The target is a four helix bundle protein from the Microgenomates group.

Target sequence: MTIYHKKLASGDWKQLSFLEQMAHIGSEVIRAVNWKERNKAIADKALERALELIDLTRNTDRTVSQLRELCRVRELLIDFYFGFGNYISSKEEWEKYFYQVTYAAQLKRQK

Starting binder: MLSPEELREFDRAAKEEVRRIRRRLNEAESEEDELRILREFLDRMQKRFSKNPERRRQFEEIFEEERKYIDDGDIAGAYFTFNEMALQVEDLLR

The two are predicted to dock like this:
Amino acid sequence: MTIYHKKLASGDWKQLSFLEQMAHIGSEVIRAVNWKERNKAIADKALERALELIDLTRNTDRTVSQLRELCRVRELLIDFYFGFGNYISSKEEWEKYFYQVTYAAQLKRQK
Amino acid sequence: MLSPEELREFDRAAKEEVRRIRRRLNEAESEEDELRILREFLDRMQKRFSKNPERRRQFEEIFEEERKYIDDGDIAGAYFTFNEMALQVEDLLR
């Protein structure tokens, strides 16, 4: 496994809330989706980084509900990105989902 | 020194800059393009925030961290730090 985020793997990632972790994951997901049809090498690297962040979140002490949501996101992402067609999803749905996650993360950061 | 009304407008403008840069990043043609866009954004934000000592102190460390990643060509670090910066900018109008 390639570690794209060495600083985060060393422990800083665990200090973020679940929603903050999901917002960062969403940034890499949206980047992967945006590049998918324009430059496969760039898109593949962004996907690998998103999966790395997902794995770091799975190793954080999270609730069962949070882990279930994360696993669902991972499954749907792989299906969408590689075009397996097991689920109905779109680029717009991914953008909407992570917009909502980022907004929720902003609310949690309010003192 | 900015008045309370001028500070609110300053913070709103910073939020708009973050939104504008996200759109530009989505339209970038290469990773080199992305790094250039992030550098331009960082330069504008540092210049803007230098006019307000409170905001300068508040963001100085994250601006320095972002510049380090951009100078090193570390796109993953630069994007992560930009996203953290964007979250903090969104907090300015709580």
């Amino acid at each position: 496994m390639t570690i794209y985020h060495k600083k985060l793997a060393s422990g800083d990632w665990k200090q973020l809330s679940f929603l903050e972790q999901m917002a960062h994951i969403g940034s890499e997901v949206i980047r992967a989706v945006n590049w998918k049809e324009r430059n496969k090498a760039i898109a593949d690297k962004a996907l690998e980084r998103a999966l790395e962040l997902i794995d770091l979140t799975r190793n954080t002490d999270r609730t069962v509900s949070q882990l279930r949501e994360l696993c669902r996101v991972r499954e749907l992402l792989i299906d969408f990105y590689f075009g397996f067609g097991n689920y109905i999803s779109s680029k717009e749905e991914w953008e909407k989902y992570f917009y909502q996650v980022t907004y929720a993360a902003q609310l949690k950061r309010q003192k | 020194m900015l008045s309370p009304e001028e500070l609110r407008e300053f913070d709103r403008a910073a939020k708009e800059e973050v939104r504008r840069i996200r759109r530009r990043l989505n339209e970038a043609e290469s990773e080199e393009d992305e790094l250039r866009i992030l550098r331009e954004f960082l330069d504008r934000m540092q210049k803007r925030f230098s006019k307000n000592p409170e905001r300068r102190r508040q963001f100085e460390e994250i601006f320095e961290e972002e510049r380090k990643y951009i100078d090193d060509g570390d796109i993953a670090g630069a994007y992560f730090t930009f996203n953290e910066m964007a979250l903090q900018v969104e907090d300015l109008l709580r």

The structures and binding effects here are model predictions, so experiments might tell a different story.

Compared with the starting binder, the mutant carrying p.Phe80Tyr + p.Asp91Ile shows a large gain in predicted affinity. Both swaps sit in the binder's fourth helix. Phe80 rested against the target's His24, while Tyr80 also reaches Ala23 and Ser27, hydrogen-bonding to the latter through a backbone atom. Asp91 only grazed the target's Gln106, whereas greasy Ile91 settles against its Tyr103. Either swap could be responsible, and both enter the current lead.

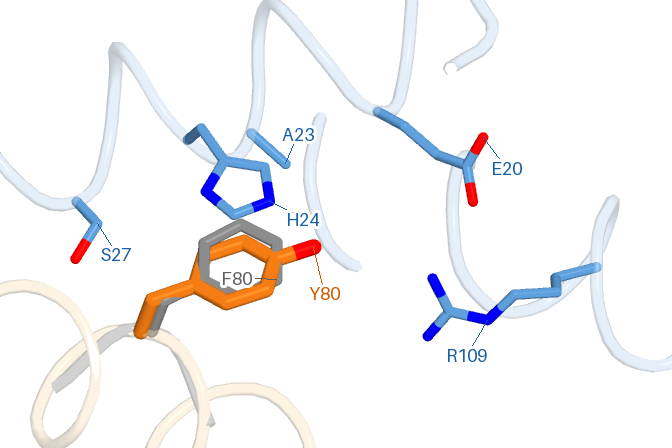
The p.Phe80Tyr site near target Ala23, His24 and Ser27, with the old binder overlaid on the new pose, the old side chain gray, the new one orange and target residues blue. In every panel, a dashed line is a polar contact in that particular model; the text goes by what most predictions agree on, which may be fewer bonds.

When p.Glu34Arg + p.Tyr79Phe + p.Tyr80His is introduced, the modelled complex is far weaker, with no reliable placement of the binder. Glu34, in the second helix, formed a salt bridge to the target's Arg31 and a hydrogen bond to its Trp35. An arginine there plausibly repels Arg31, though the other swaps also alter side chains lying against target Arg31 and His24.

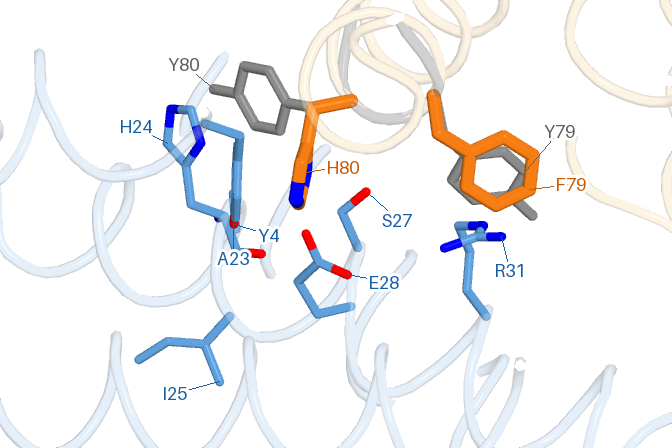
The p.Tyr79Phe and p.Tyr80His swaps on the earlier pose, near target His24, Ser27 and Arg31.

Predicted binding after p.Glu31Trp + p.Ala76Phe + p.Tyr80Ser moves sharply downward from the current lead, and the docking becomes uncertain. The binder's second helix loses the charge that paired Glu31 with target Arg31 and Lys45. Position 76 gains a ring beside target Tyr4 and Arg49, and position 80 loses one. Any of these could hurt.

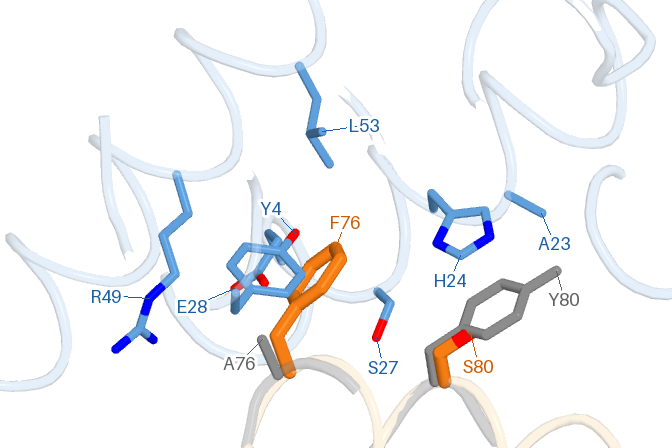
The p.Ala76Phe and p.Tyr80Ser swaps on the earlier pose, near target Tyr4, His24 and Arg49.

Computed affinity after p.Lys68Glu stands about level with that of the current lead. Neither side chain at this third-helix position makes a lasting target contact, which may be why reversing the charge matters little. The lead keeps its lysine.

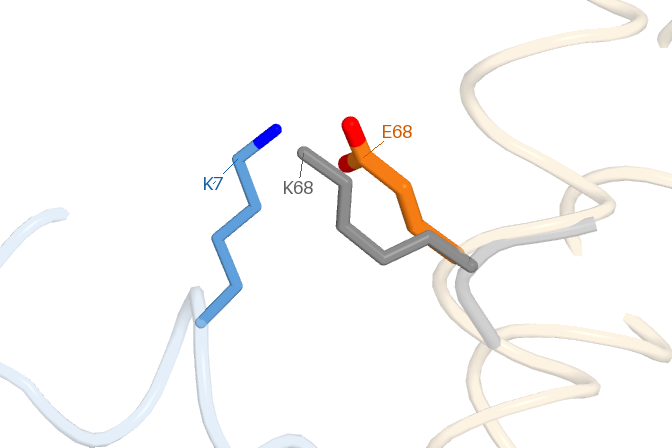
The p.Lys68Glu swap, shown with target Lys7.

Applied to the current lead, p.Ser30Tyr + p.Ala76Lys + p.Leu87Lys strongly disfavors binding in the model, leaving no dependable pose. The binder's Leu87 nestled among target Tyr99, Thr102, Tyr103 and Gln106, a largely aromatic patch that probably suits a charge poorly. Lys76 could also repel the target's Arg49, and Tyr30 adds bulk to a binder loop, so the blame cannot be assigned.

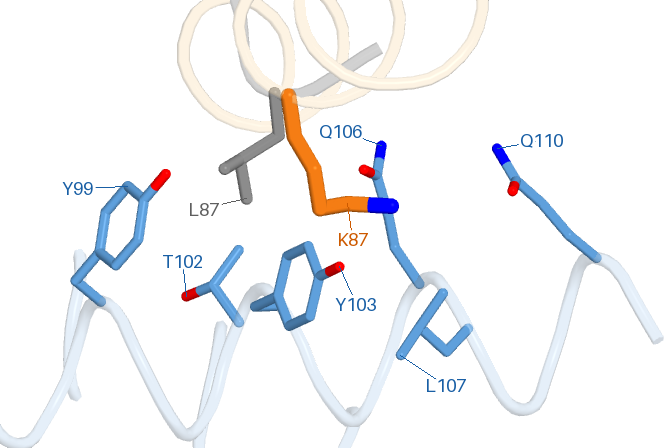
The p.Leu87Lys swap on the earlier pose, among target Tyr99, Thr102, Tyr103 and Gln106.

Next to the current lead, the binder carrying p.Glu31Met + p.Ile75Gln + p.Glu84Lys shows a steep loss of predicted affinity and no settled position. Both glutamates had positive partners on the target: Arg31 and Lys45 for Glu31, Arg109 for Glu84. Their replacements cannot form those salt bridges, and polar Gln75 displaces an isoleucine that leaned on target Arg31.

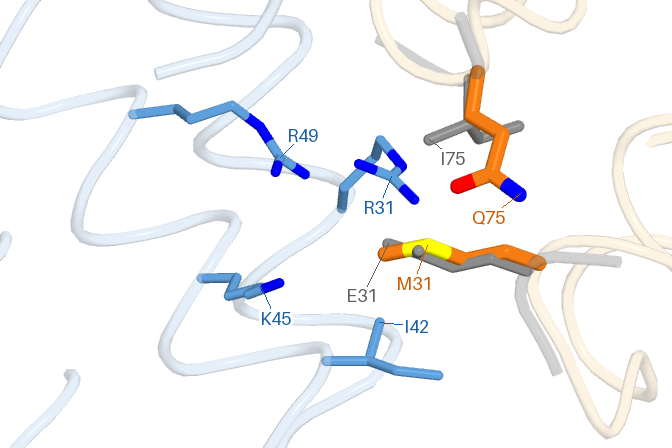
The p.Glu31Met and p.Ile75Gln swaps near target Arg31, Ile42, Lys45 and Arg49.

With p.Ser30Trp alone, the predicted complex is much weaker and its arrangement unclear. Ser30, in the loop before the binder's second helix, only brushed the target's Trp35 and Ile42. Tryptophan may be too big for the gap or may distort the loop.

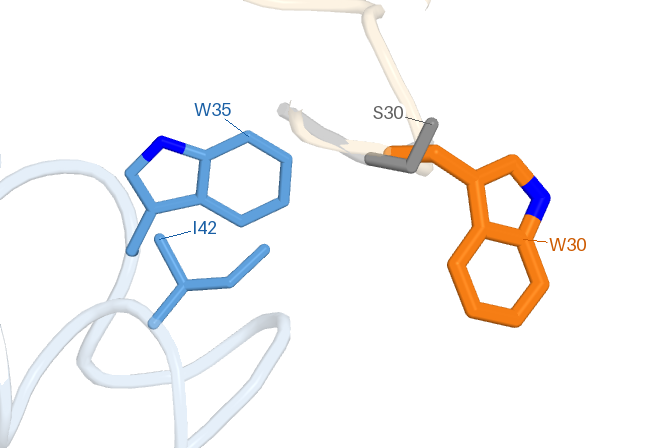
The p.Ser30Trp swap beside target Trp35 and Ile42.

Per the model, binding after p.Glu27Tyr + p.Glu31Met falls far below the current lead, again without a trustworthy pose. Glu27, in the first helix, hardly met the target's Arg38. The loss of Glu31's salt bridges is therefore the likelier cause, although the pair does not prove it.

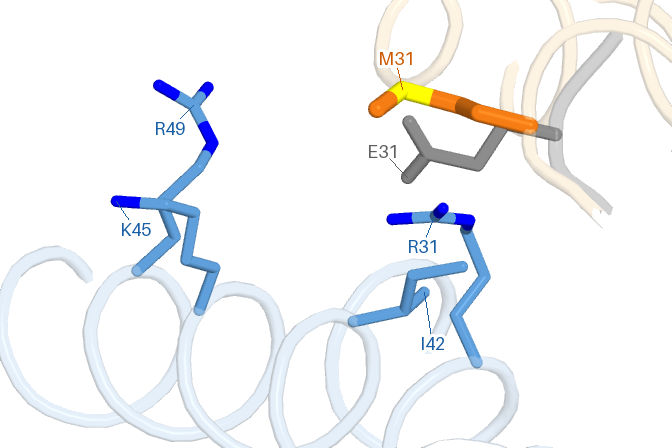
The p.Glu31Met swap facing target Arg31, Ile42, Lys45 and Arg49.

Predicted affinity after p.Glu31Gln stands far below that of the current lead, and the binder finds no convincing seat. This mutant isolates position 31. Glutamine has nearly the shape of glutamate but no charge, which suggests that pairing with the target's Arg31 and Lys45 matters more than merely filling the space by its Ile42.

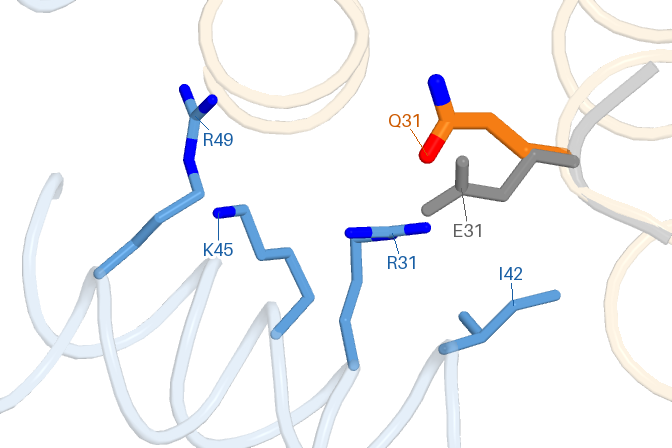
The p.Glu31Gln swap with target Arg31, Ile42, Lys45 and Arg49.

Made on the current lead, p.Glu84Leu strongly favors predicted binding. In the fourth helix, Glu84 had a salt bridge to target Arg109 and a backbone hydrogen bond with Gln106. Leu84 lies against both residues instead. Meanwhile the binder's Glu65 takes over the pairing with Arg109, its Tyr69 meets target His24, and its Asp74 trades target Tyr4 for Lys7. Leucine seems to add nonpolar contact while another acid satisfies the arginine. This mutant becomes the lead.

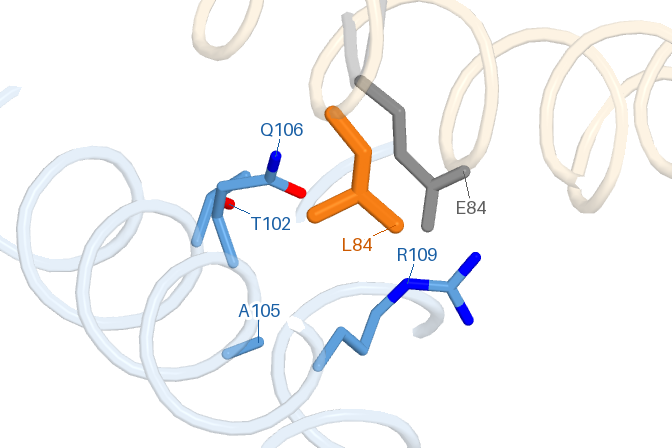
The p.Glu84Leu swap beside target Thr102, Ala105, Gln106 and Arg109.

Against this new lead, the binder carrying p.Ile62Val shows essentially no change in predicted affinity. Both side chains only skim the target's Arg109 from the third helix, so trimming a methyl group has little to disturb. Ile62 stays.

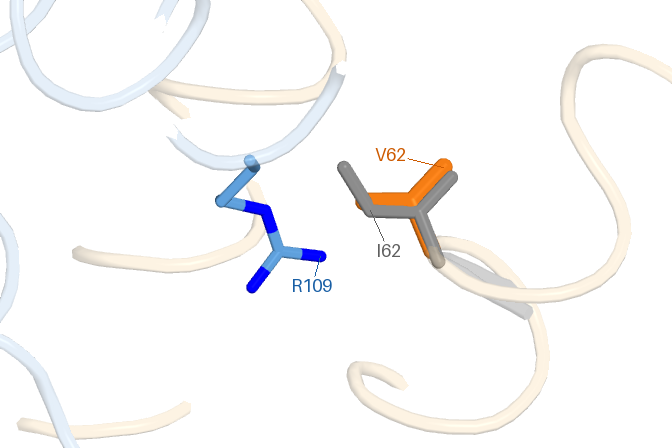
The p.Ile62Val swap near target Arg109.

When p.Asn26Val + p.Glu31Leu is introduced, the computed complex is weaker. Val26, in the first helix, preserves the backbone hydrogen bond to target Arg38. Leu31, however, gives up salt bridges to target Arg31, Lys45 and Arg49, along with the contact to Ile42, making it the more likely culprit.

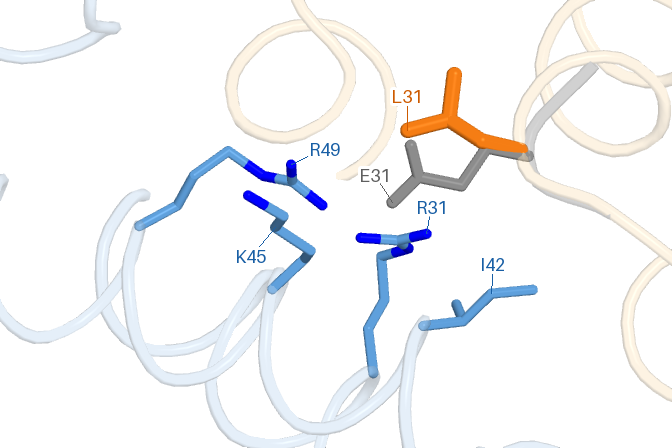
The p.Glu31Leu swap near target Arg31, Ile42, Lys45 and Arg49.

Modelled binding after p.Glu27Ala + p.Glu31Asp + p.Leu84Ile moves downward from the current lead. Asp31 still pairs with target Arg31 and Arg49, but the shorter acid misses Lys45 and Ile42, so reach may matter as well as charge. Ala27 remains marginal, and Ile84 adds contact with target Ala105. The binder's Ala28 also loses its backbone hydrogen bond to target Arg38.

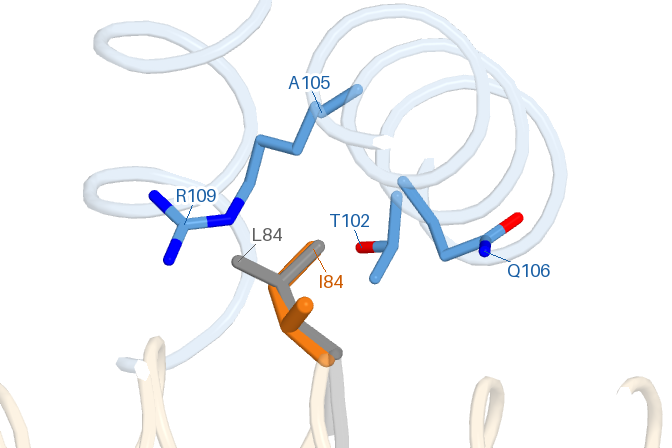
The p.Leu84Ile swap with target Thr102, Ala105, Gln106 and Arg109.

Expected affinity after p.Asp43Ser + p.Leu84Ile is roughly level with the current lead. Position 43, in the second helix, has no stable target contact either way. Ile84 retains target Gln106 and Arg109 and adds Thr102 and Ala105, without evident benefit. Isoleucine thus looks tolerable, pointing to the other swaps for the previous mutant's loss. Neither swap is kept.

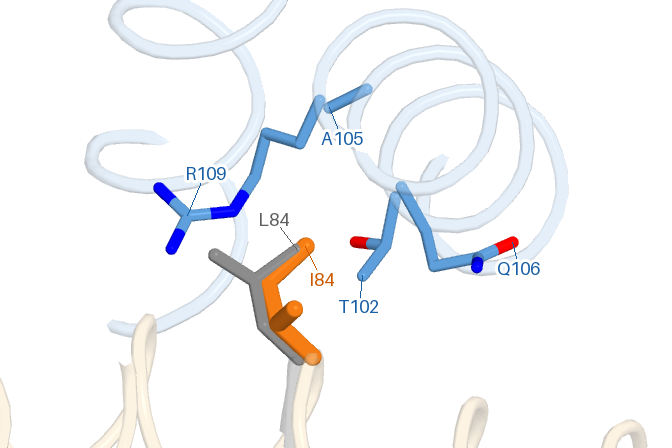
The p.Leu84Ile swap against target Thr102, Ala105, Gln106 and Arg109.

Applied to the current lead, p.Glu27Lys + p.Glu34Trp + p.Tyr79Phe heavily disfavors predicted binding, and no clear pose emerges. Trp34 cannot replace the salt bridge to target Arg31, and Lys27 brings positive charge near target Arg38. Phe79 has only appeared alongside a swap of Glu34, so the value of Tyr79's hydroxyl remains unknown.

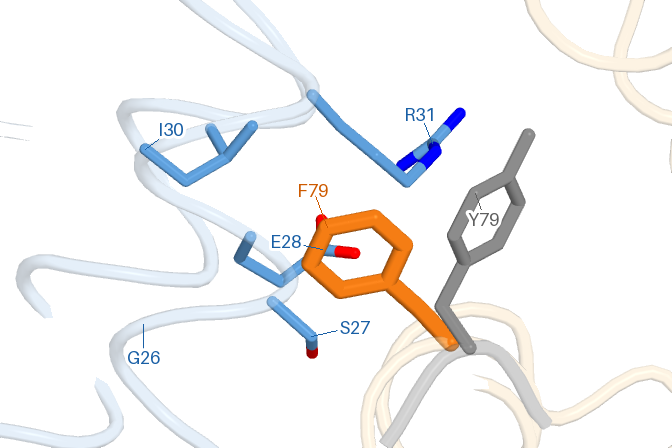
The p.Tyr79Phe swap on the earlier pose, near target Ser27, Glu28 and Arg31.

In comparison to the current lead, the binder carrying p.Ala76Asp shows a loss of predicted affinity. Ala76, in the fourth helix, now sits against the target's Glu28. Aspartate gains a salt bridge to target Arg49 but puts a negative charge beside Glu28, and that repulsion probably outweighs the gain. The binder's Tyr69 and Gly77 also lose hold of target His24.

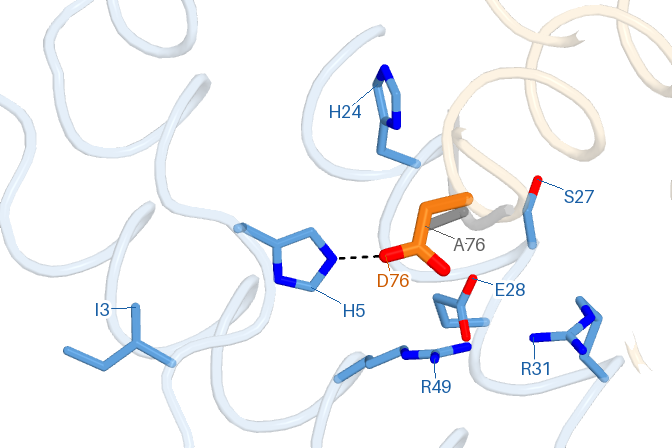
The p.Ala76Asp swap among target His24, Glu28 and Arg49.

When p.Ile21Thr + p.Ala76Ser + p.Ala86Glu is introduced, the modelled complex is tighter. Where alanine simply touched the target's Glu28, Ser76 hydrogen-bonds to both Glu28 and His5, and makes backbone hydrogen bonds with Ser27 and Glu28. A small, neutral hydroxyl can engage the acid without repelling it. Positions 21 and 86 make no lasting target contact, so serine is the likely contributor, though it is not tested alone. All three swaps join the lead.

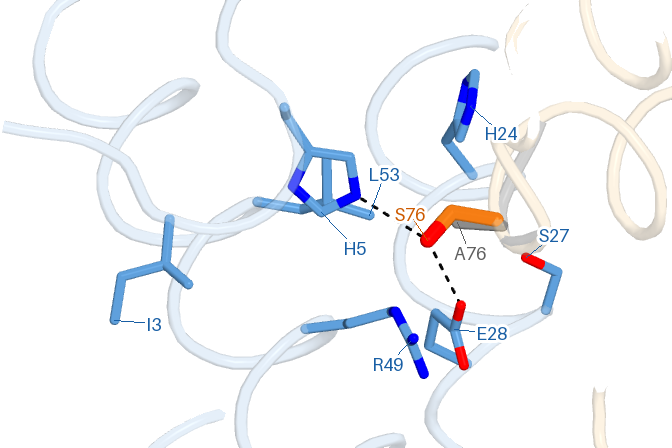
The p.Ala76Ser swap among target His5, Ser27 and Glu28.

Predicted binding after p.Glu31Tyr + p.Asp72Tyr + p.Tyr79Thr moves downward relative to the current lead. Tyr31 scarcely reaches target Arg31, forfeiting the salt bridges to it and Arg49. In the third helix, Tyr72 still touches target Lys7 but loses aspartate's charge pairing, while Thr79 keeps contact with Arg31 and adds Ser27. The missing negative charges are the likeliest explanation.

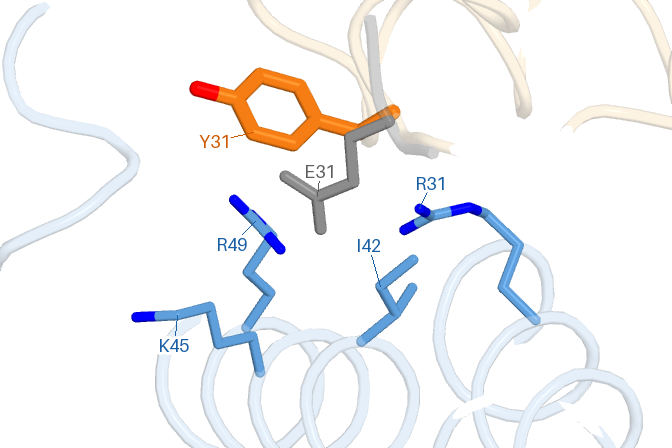
The p.Glu31Tyr swap near target Arg31, Ile42, Lys45 and Arg49.

The best design overall carries p.Ile21Thr + p.Ala76Ser + p.Phe80Tyr + p.Glu84Leu + p.Ala86Glu + p.Asp91Ile. It is predicted to bind far better than the starting binder, with a confidently modelled interface.

Final binder: MLSPEELREFDRAAKEEVRRTRRRLNEAESEEDELRILREFLDRMQKRFSKNPERRRQFEEIFEEERKYIDDGDISGAYYTFNLMELQVEILLR

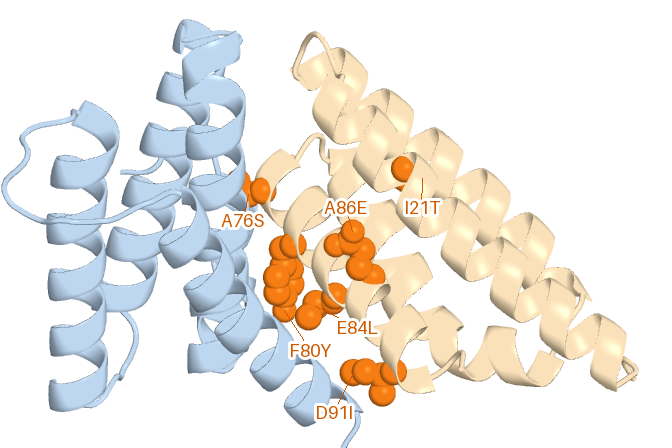
The whole final complex, with the target pale blue, the binder pale orange and side chains that differ from the start as orange spheres.

The predictions favor a binder that meets the target's positive patch around Arg31 and Arg49 with acids. Glutamate at binder position 31 is the clearest preference, since every mutant replacing it fares worse. Glu34 appears to help alongside it, while Glu65 and Asp72 pair with target Arg109 and Lys7.

Along the binder's fourth helix, the model favors small, neutral serine at 76 beside target Glu28, and tyrosine at 80 against His24. Farther along, it prefers nonpolar side chains: leucine or isoleucine at 84 against Gln106 and Arg109, with Leu87 and Ile91 on the patch around Tyr103. Support for Ser76, Tyr80, Leu87 and Ile91 comes from combined swaps and is less direct.

The things to avoid are losing the charge at binder position 31, a bulky ring at 30, an acid at 76 and, more tentatively, positive side chains at 34 or 87.